The starting design is an antibody Fv that has no confidently predicted position on its target, a DUF3489 domain-containing protein from Alphaproteobacteria. All structures and effects on binding described here are inferred by computation, not measured.

Target: MSKSKPAAPKPAQPTPKVTKLDQLIALLKAPDGATMEEMVAATGWQAHSIRGAMAGALRKKGLAATSAKTDHVRRWRLTEAGGAQ

Starting design: VH: DVQLQESGPSLVKPSQTLSLTCSVTGDSSRVRYASWIRKFPGNRLEYMGYVSNDGSTKYNPSLKSRISITRDTSKNQYYLDLNSVTTEDTATYYCANISRRYWGQGTLVTVSA VL: DIVLTQSPATLSVTPGNSVSLSCRASQSIFTPRHWYQQKSHESPRLLIKYEELLLSGIPSRFRGRGRGTRFRLSINSVETEDFGMYFCQQLDGGIYTFGGGTKLEIK

Folding the sequences together gives this model.
Amino acid sequence: MSKSKPAAPKPAQPTPKVTKLDQLIALLKAPDGATMEEMVAATGWQAHSIRGAMAGALRKKGLAATSAKTDHVRRWRLTEAGGAQ
Amino acid sequence: DVQLQESGPSLVKPSQTLSLTCSVTGDSSRVRYASWIRKFPGNRLEYMGYVSNDGSTKYNPSLKSRISITRDTSKNQYYLDLNSVTTEDTATYYCANISRRYWGQGTLVTVSA
Amino acid sequence: DIVLTQSPATLSVTPGNSVSLSCRASQSIFTPRHWYQQKSHESPRLLIKYEELLLSGIPSRFRGRGRGTRFRLSINSVETEDFGMYFCQQLDGGIYTFGGGTKLEIK
Repeated sequence: MSKSKPAAPKPAQPTPKVTKLDQLIALLKAPDGATMEEMVAATGWQAHSIRGAMAGALRKKGLAATSAKTDHVRRWRLTEAGGAQ
Repeated sequence: DVQLQESGPSLVKPSQTLSLTCSVTGDSSRVRYASWIRKFPGNRLEYMGYVSNDGSTKYNPSLKSRISITRDTSKNQYYLDLNSVTTEDTATYYCANISRRYWGQGTLVTVSA
Repeated sequence: DIVLTQSPATLSVTPGNSVSLSCRASQSIFTPRHWYQQKSHESPRLLIKYEELLLSGIPSRFRGRGRGTRFRLSINSVETEDFGMYFCQQLDGGIYTFGGGTKLEIK
């Protein structure tokens, strides 16, 4: 038993509830990543909150996002896999 | 103004490797990855995996030991290899860039002795 | 290892009537849910992203809704051009998963 502080109403790990951060991570794992517009639509967060999550909350999970701009459209995707830029 | 087209054999014998090519024409700069999807008789769809332009891949675990998806950036082509096929691999195979809604027309591959 | 179960498998409808197609995930879905249409001899066509966002060019008679492990596609006043297969889809770990499909056919 490793429950030092119960998280109510959390039953066990992983939780059944999908968080906004989980949704963001799933989008960033897509083959072509996601635009800011797509991430806003999926999470309901403002753009600045998404940027904050990429700068902080992702890093706490051992993840990082990078972006590239192609045809005037910027897309973000995870960099944890060993892909070349 | 982007077109994807599958090419390759329409008939493959059991135990052989199924090899398909996806050719991208038109404004190919808009295609930064390609996925392979297949439709079985009976209309079930199965996502097989993708390769991105940086070389990274991800495969459906049900196919992981048999599948390889590769690319040649100089030719604007993506490739599917599926080893050790059986009759259960008979399907229409599509290449696609799902996020940008580009799909090939599909090519039927029959696996039969 | 998420399974998407669609029901019904086949839905026969007279044009002008309304229908609802159901999709259920075997466990909690971490990503948005999407709907595709595939007519005979055509490639799949994305209709709805993120449970309820209609893509441009898709008629407003299509509507998506989702809650928990379930989500639905509704078609108000079905037209003859709507007949075909409908698939739900979700992204799991970088891999897309499709449901088994619902065939919408003329009664």

HC and LC denote the binder's heavy and light chains, each numbered sequentially. Each mutant is built on the running best and compared with it.

Does HC Tyr33Leu/LC Tyr96Phe, in CDR-H1 and CDR-L3, leave predicted binding unchanged? Neither tyrosine has a known contact. Yes, it is essentially unchanged. The Fv remains unplaced, and the starting design stays.

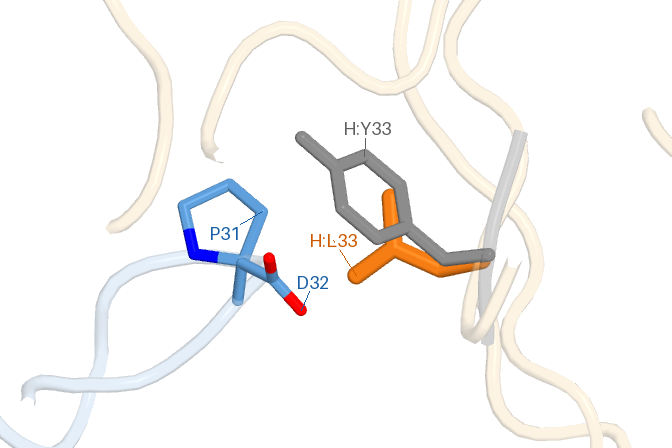
HC Tyr33Leu with target Pro31 and Asp32; close-ups show the old side chain gray, the new one orange and target residues blue. The close-ups each come from a single predicted structure, whose polar contacts are dashed; the description keeps to bonds found in a majority of the models.

Can you tell whether HC Arg30Lys/Tyr33Phe, at two CDR-H1 positions without known partners, affects predicted binding? It doesn't appear to. These conservative changes preserve charge and ring, yield no reliable pose and are dropped.

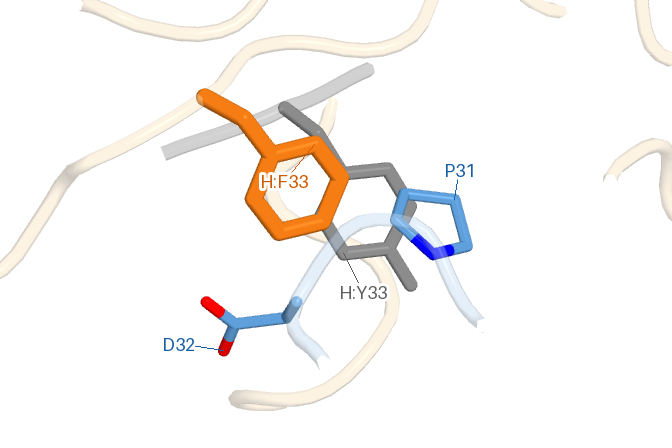
HC Tyr33Phe with target Pro31 and Asp32.

Does LC Thr31Arg, replacing a CDR-L1 threonine with no established contact, outperform the running best? No, they are predicted to bind alike. The added positive charge does not settle the Fv, and is set aside.

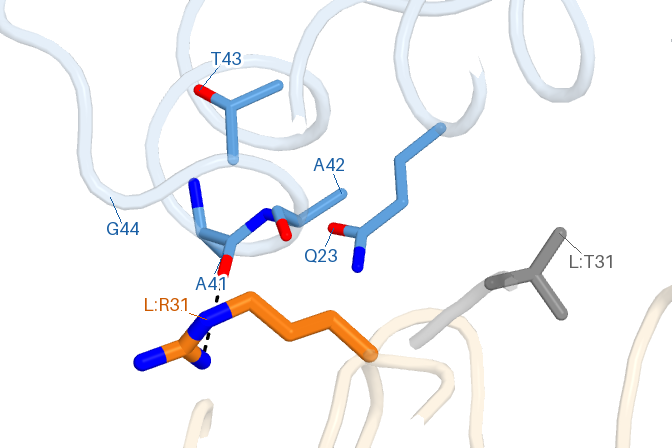
LC Thr31Arg with target Gln23 and Ala41 to Gly44, the old binder laid onto the new pose.

How does HC Ser29Val, at a CDR-H1 serine with no known partner, look for binding? Unremarkable, with the prediction about the same. The placement is still uncertain, and serine stays.

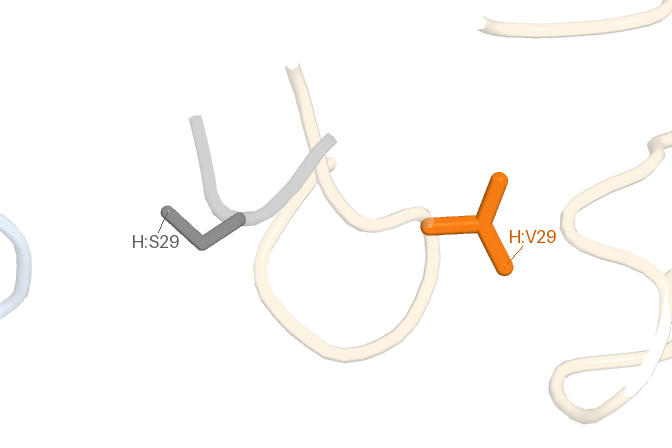
HC Ser29Val, the old binder laid onto the new pose, with no target residue near enough to draw.

Might HC Arg100Tyr, at a CDR-H3 arginine whose contacts are unknown, be expected to bind more poorly? No, binding should be similar. Trading charge for a ring brings no dependable pose, so arginine remains.

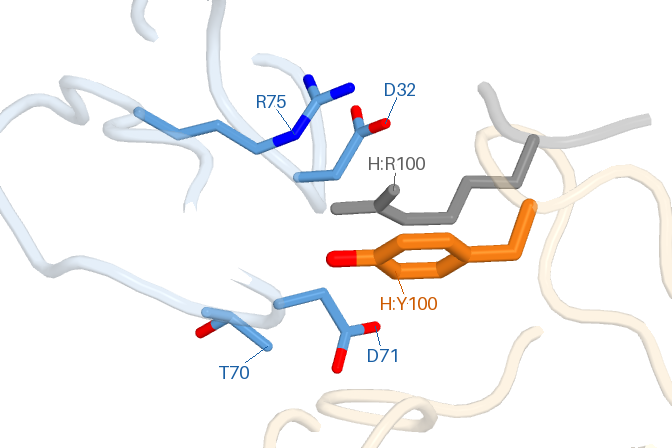
HC Arg100Tyr with target Asp32, Thr70, Asp71 and Arg75.

Does LC Tyr96Leu, removing a CDR-L3 ring with no known contact, leave binding unchanged? No, predicted binding goes down, and tyrosine stays. Phenylalanine was tolerated in a double mutant, so the ring may matter, but there are no reliable contacts to explain the loss.

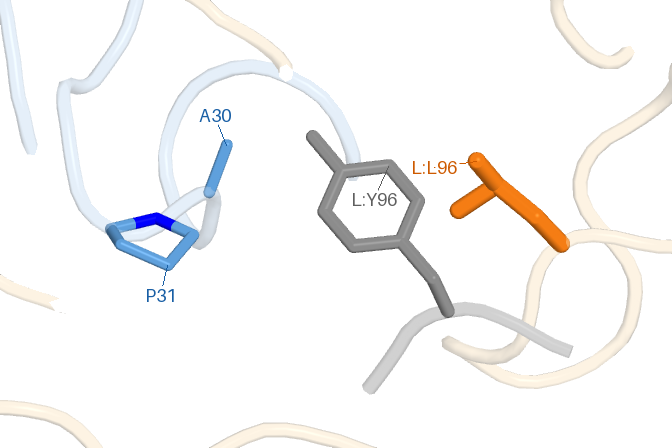
LC Tyr96Leu with target Ala30 and Pro31.

Does LC Pro32Phe, at a CDR-L1 proline without an assigned partner, affect binding? It seems to: predicted binding improves, and this becomes the running best. The Fv now takes a definite position, with LC Phe32 against target Gln23, Ala26, Leu27 and Ala42. The ring probably supplies an anchor by covering this largely nonpolar helical surface, and removing proline may also free the loop's backbone.

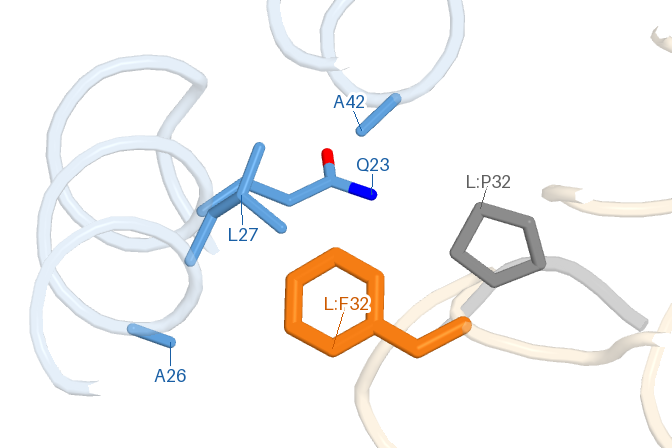
LC Pro32Phe with target Gln23, Ala26, Leu27 and Ala42.

Does HC Tyr102Phe/LC Phe30His outperform the running best? HC Tyr102, in CDR-H3, grazes target Asp71, while LC Phe30, in CDR-L1, lies against target Val18, Gln23 and Ala26. No, it is predicted to underperform badly and is discarded. The pose becomes uncertain again. Polar histidine may suit that surface poorly, though the lost tyrosine hydroxyl could contribute.

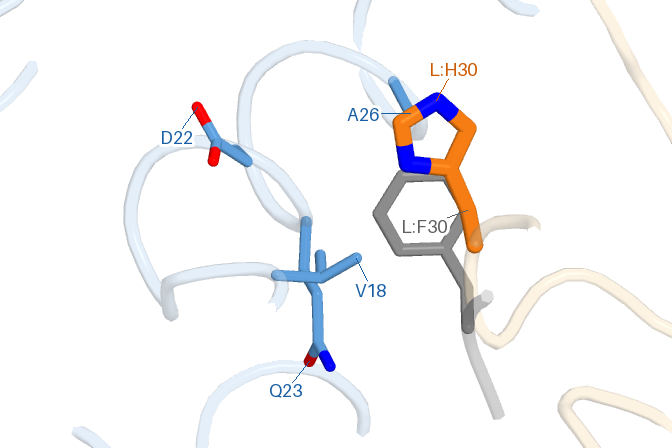
LC Phe30His with target Val18, Asp22, Gln23 and Ala26.

How does HC Arg30Ser/LC Thr31Arg look? HC Arg30 makes a salt bridge with target Asp71, and LC Thr31 brushes target Gln23 and Ala42. Promising: predicted binding improves, and both changes carry forward. HC Ser30 rests on target Thr70, while LC Arg31 has no consistent partner. These contacts do not explain the gain, but the salt bridge seems dispensable.

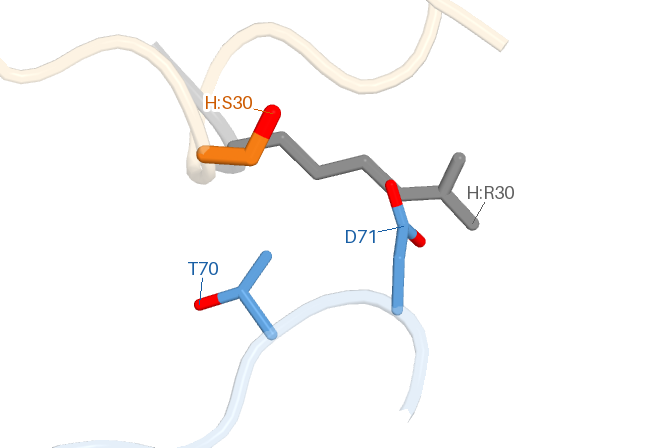
HC Arg30Ser with target Thr70 and Asp71.

Might LC Tyr50Val be expected to bind more poorly? This CDR-L2 tyrosine covers target Leu27, Glu38, Ala41 and Ala42. Yes, poorer binding is expected, so tyrosine stays. Valine misses Leu27, and LC Phe32 loses target Ala42. New hydrogen bonds from the backbone of LC Ile29 and Arg31 to target Gln23 apparently cannot compensate for a side chain too short to span the patch.

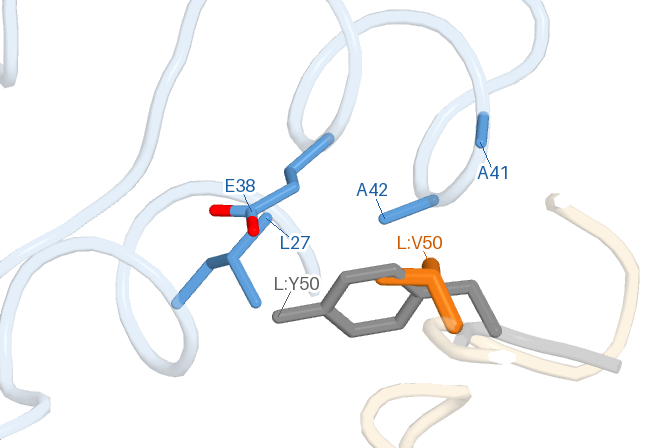
LC Tyr50Val with target Leu27, Glu38, Ala41 and Ala42.

Does HC Asp27Ser/LC Tyr50Arg leave binding unchanged? HC Asp27, in CDR-H1, sits near the similarly charged target Asp71, and LC Tyr50 covers the patch just described. No, predicted binding goes down, and the mutant is dropped. LC Arg50 only skims target Glu38 and Ala41. The Fv shifts, forming salt bridges from HC Asp54 to target Arg77 and from HC Arg100 to target Asp71. Better charge pairing seems not to repay the lost ring packing.

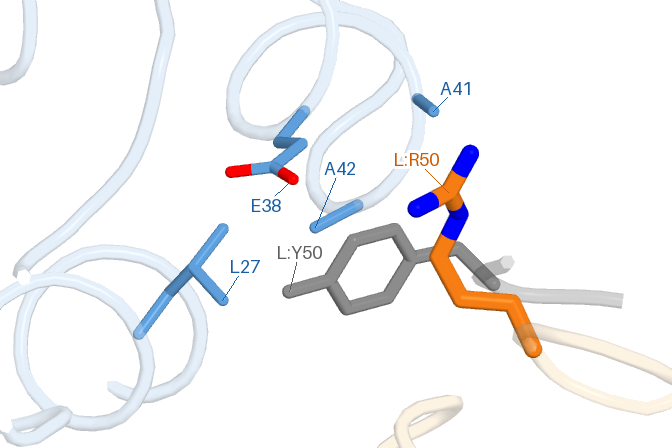
LC Tyr50Arg with target Leu27, Glu38, Ala41 and Ala42.

Can you tell whether HC Ser30Arg/Ser52Leu affects binding? HC Ser30 rests on target Thr70, and HC Ser52, in CDR-H2, just reaches target Pro31. It seems to: predicted binding weakens, and both serines stay. The salt bridge to target Asp71 returns and HC Leu52 meets Pro31, but the pose moves. LC Tyr50 loses target Ala41 and LC Leu53 loses target Glu38, so the heavy chain's added bulk may displace useful light-chain contacts.

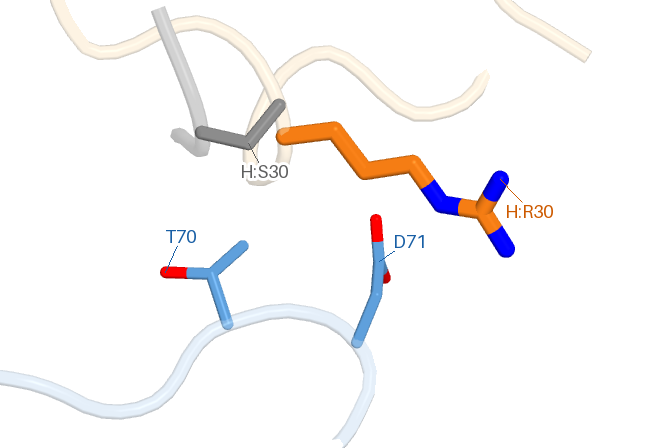
HC Ser30Arg with target Thr70 and Asp71.

Does LC Phe30Asn/Tyr50Gly outperform the running best? LC Phe30 contacts target Val18, Asp22, Gln23 and Ala26, while LC Tyr50 spans target Leu27, Glu38, Ala41 and Ala42. No, its predicted binding is far weaker, and it is discarded. No reliable pose survives, plausibly because removing both rings strips away much of the nonpolar contact.

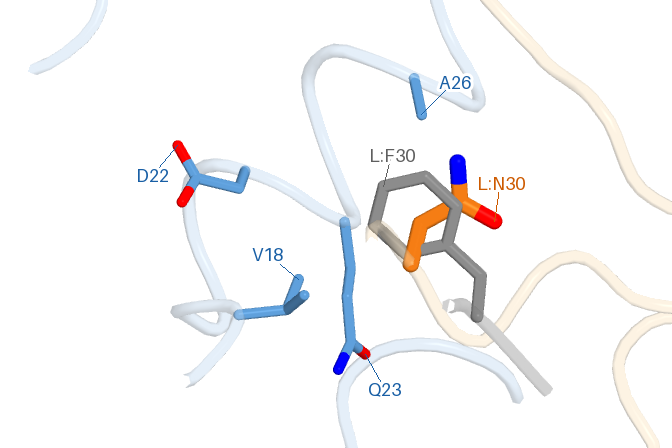
LC Phe30Asn with target Val18, Asp22, Gln23 and Ala26.

How does HC Arg32Asn look, given that this CDR-H1 arginine lies near the positive target Arg77? Unremarkable, with predicted binding about level, so it is not kept. HC Asn32 hydrogen-bonds to target Asp32, and HC Arg100 to target Thr70. Such bonds may gain little over those the same groups make with water.

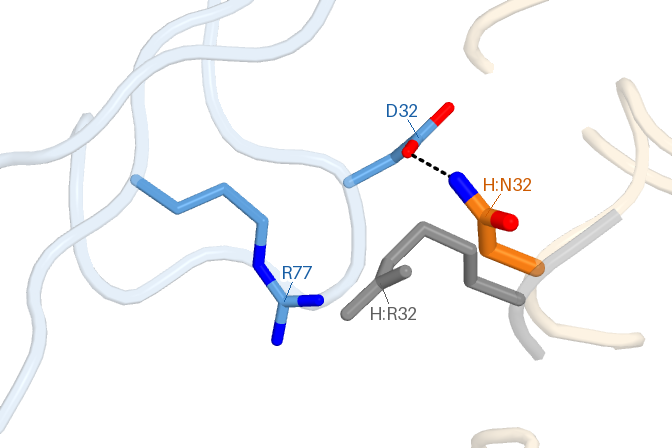
HC Arg32Asn with target Asp32 and Arg77.

Might HC Tyr33Leu/LC Asp92Trp be expected to bind more poorly? HC Tyr33 lies on target Pro31 and Asp32, while LC Asp92, in CDR-L3, has no lasting contact. No, it should bind far better, and it becomes the running best. HC Leu33 keeps the same partners, and LC Trp92 covers target Val18, Gln23 and Ala26. LC Phe30 gives up target Asp22 and Ala26, while LC Arg31 gains target Ala42. Extra buried nonpolar surface is a plausible reason, though neither change is tested alone.

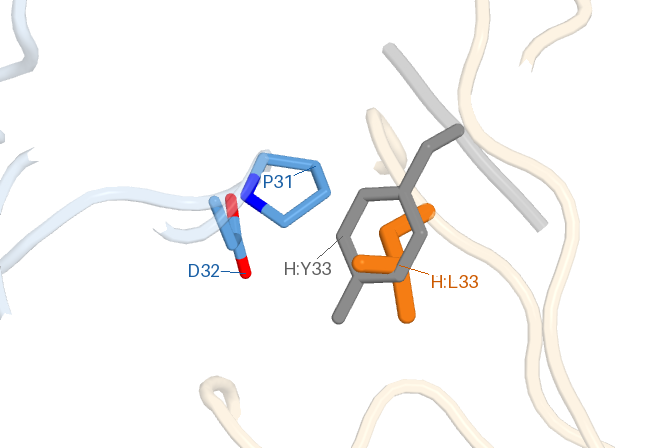
HC Tyr33Leu with target Pro31 and Asp32.

Does HC Ser52Thr/LC Tyr50Arg leave binding unchanged? HC Ser52 lightly touches target Pro31, and LC Tyr50 still covers target Leu27, Glu38, Ala41 and Ala42. No, predicted binding falls sharply, and the mutant is dropped. The pose is no longer dependable. The result fits a need for the tyrosine ring, although both mutants enlarging HC Ser52 also lose ground.

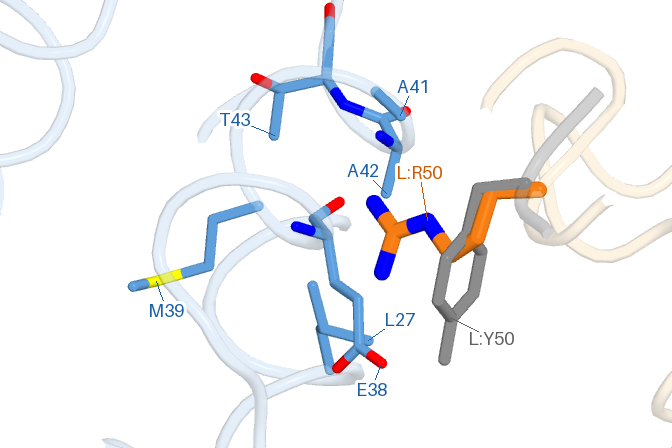
LC Tyr50Arg with target Leu27, Glu38, Met39 and Ala41 to Thr43, the mutant laid onto the earlier design's pose.

Does HC Arg100Thr/LC Phe30Val affect binding? HC Arg100 has no regular partner, and LC Phe30 touches target Val18 and Gln23. It seems to: predicted binding weakens greatly, and neither change is kept. HC Thr100 also lacks a partner, while LC Val30 keeps only Gln23. Losing Val18 may matter, but these modest contact differences do not fully explain so large a drop.

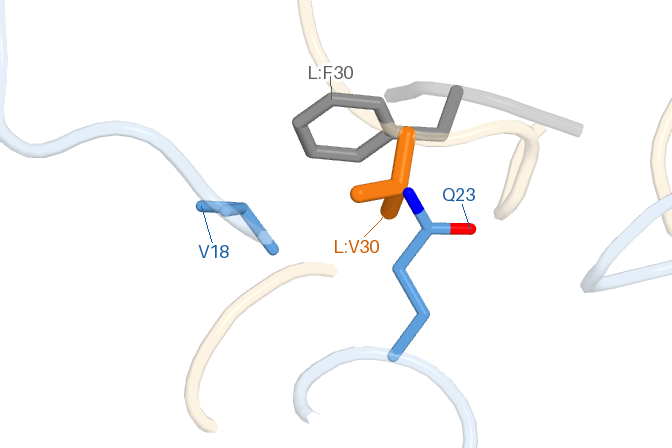
LC Phe30Val with target Val18 and Gln23.

Does HC Asn97Asp/Ser99Lys, in CDR-H3, outperform the running best? HC Asn97 makes no persistent contact, and HC Ser99 grazes target Asp32. No, they are predicted to perform alike, and the running best stands. HC Asp97 remains unengaged. HC Lys99 lies against Asp32 and hydrogen-bonds to the backbone of target Pro31 and Gly33, but nearby target Arg75 may repel it enough to offset this.

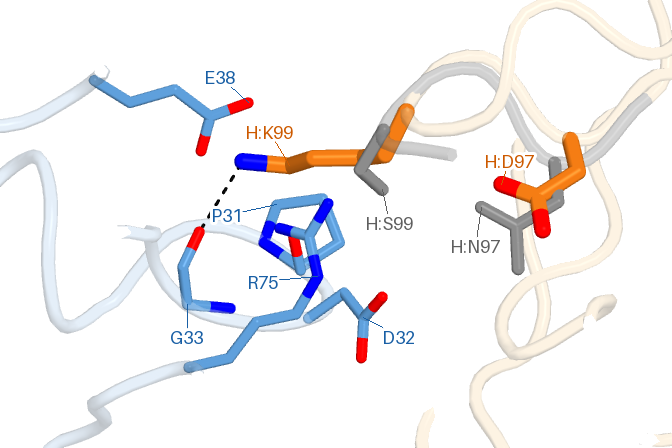
HC Asn97Asp/Ser99Lys with target Pro31, Asp32, Gly33, Glu38 and Arg75.

The best design overall carries HC Arg30Ser/Tyr33Leu and LC Thr31Arg/Pro32Phe/Asp92Trp. It has a confidently modelled interface and is predicted to bind far better than the start.

Final design: VH: DVQLQESGPSLVKPSQTLSLTCSVTGDSSSVRLASWIRKFPGNRLEYMGYVSNDGSTKYNPSLKSRISITRDTSKNQYYLDLNSVTTEDTATYYCANISRRYWGQGTLVTVSA VL: DIVLTQSPATLSVTPGNSVSLSCRASQSIFRFRHWYQQKSHESPRLLIKYEELLLSGIPSRFRGRGRGTRFRLSINSVETEDFGMYFCQQLWGGIYTFGGGTKLEIK

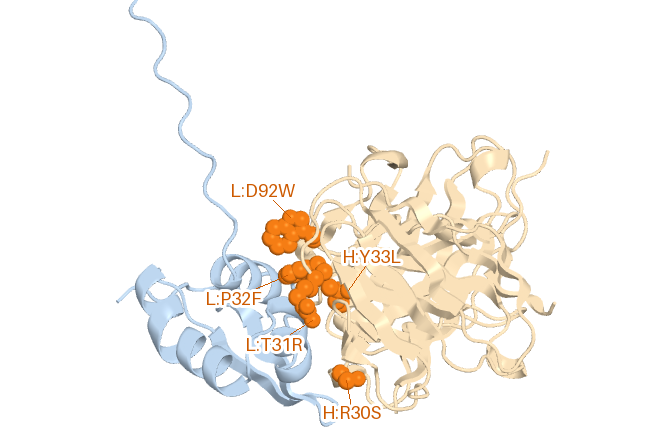
The final complex, with the target pale blue, the binder pale orange and side chains differing from the start as orange spheres.

For this target, the predictions favor large aromatic side chains covering its helical surface and nearby Val18. LC Phe32 lies on target Gln23, Leu27 and Ala42, and LC Tyr50 spans target Leu27, Glu38, Ala41 and Ala42; both are supported by single changes. LC Trp92 and Phe30 cover target Val18 and Gln23, with support only from paired changes.

Around this core, LC Lys49 makes a salt bridge with target Glu38, LC Leu53 rests on target Glu37 and Glu38, and LC Arg31 hydrogen-bonds to the backbone of target Ala41. HC Leu33 and HC Tyr50 add nonpolar contact at target Pro31.

The predictions argue against smaller or more polar replacements at LC 30 and LC 50 and, more tentatively, against extra bulk at HC 52 or losing the ring at LC 96. Added heavy-chain salt bridges and hydrogen bonds bring no net predicted gain in these mutants, so keep the light chain's aromatic packing intact before pursuing them.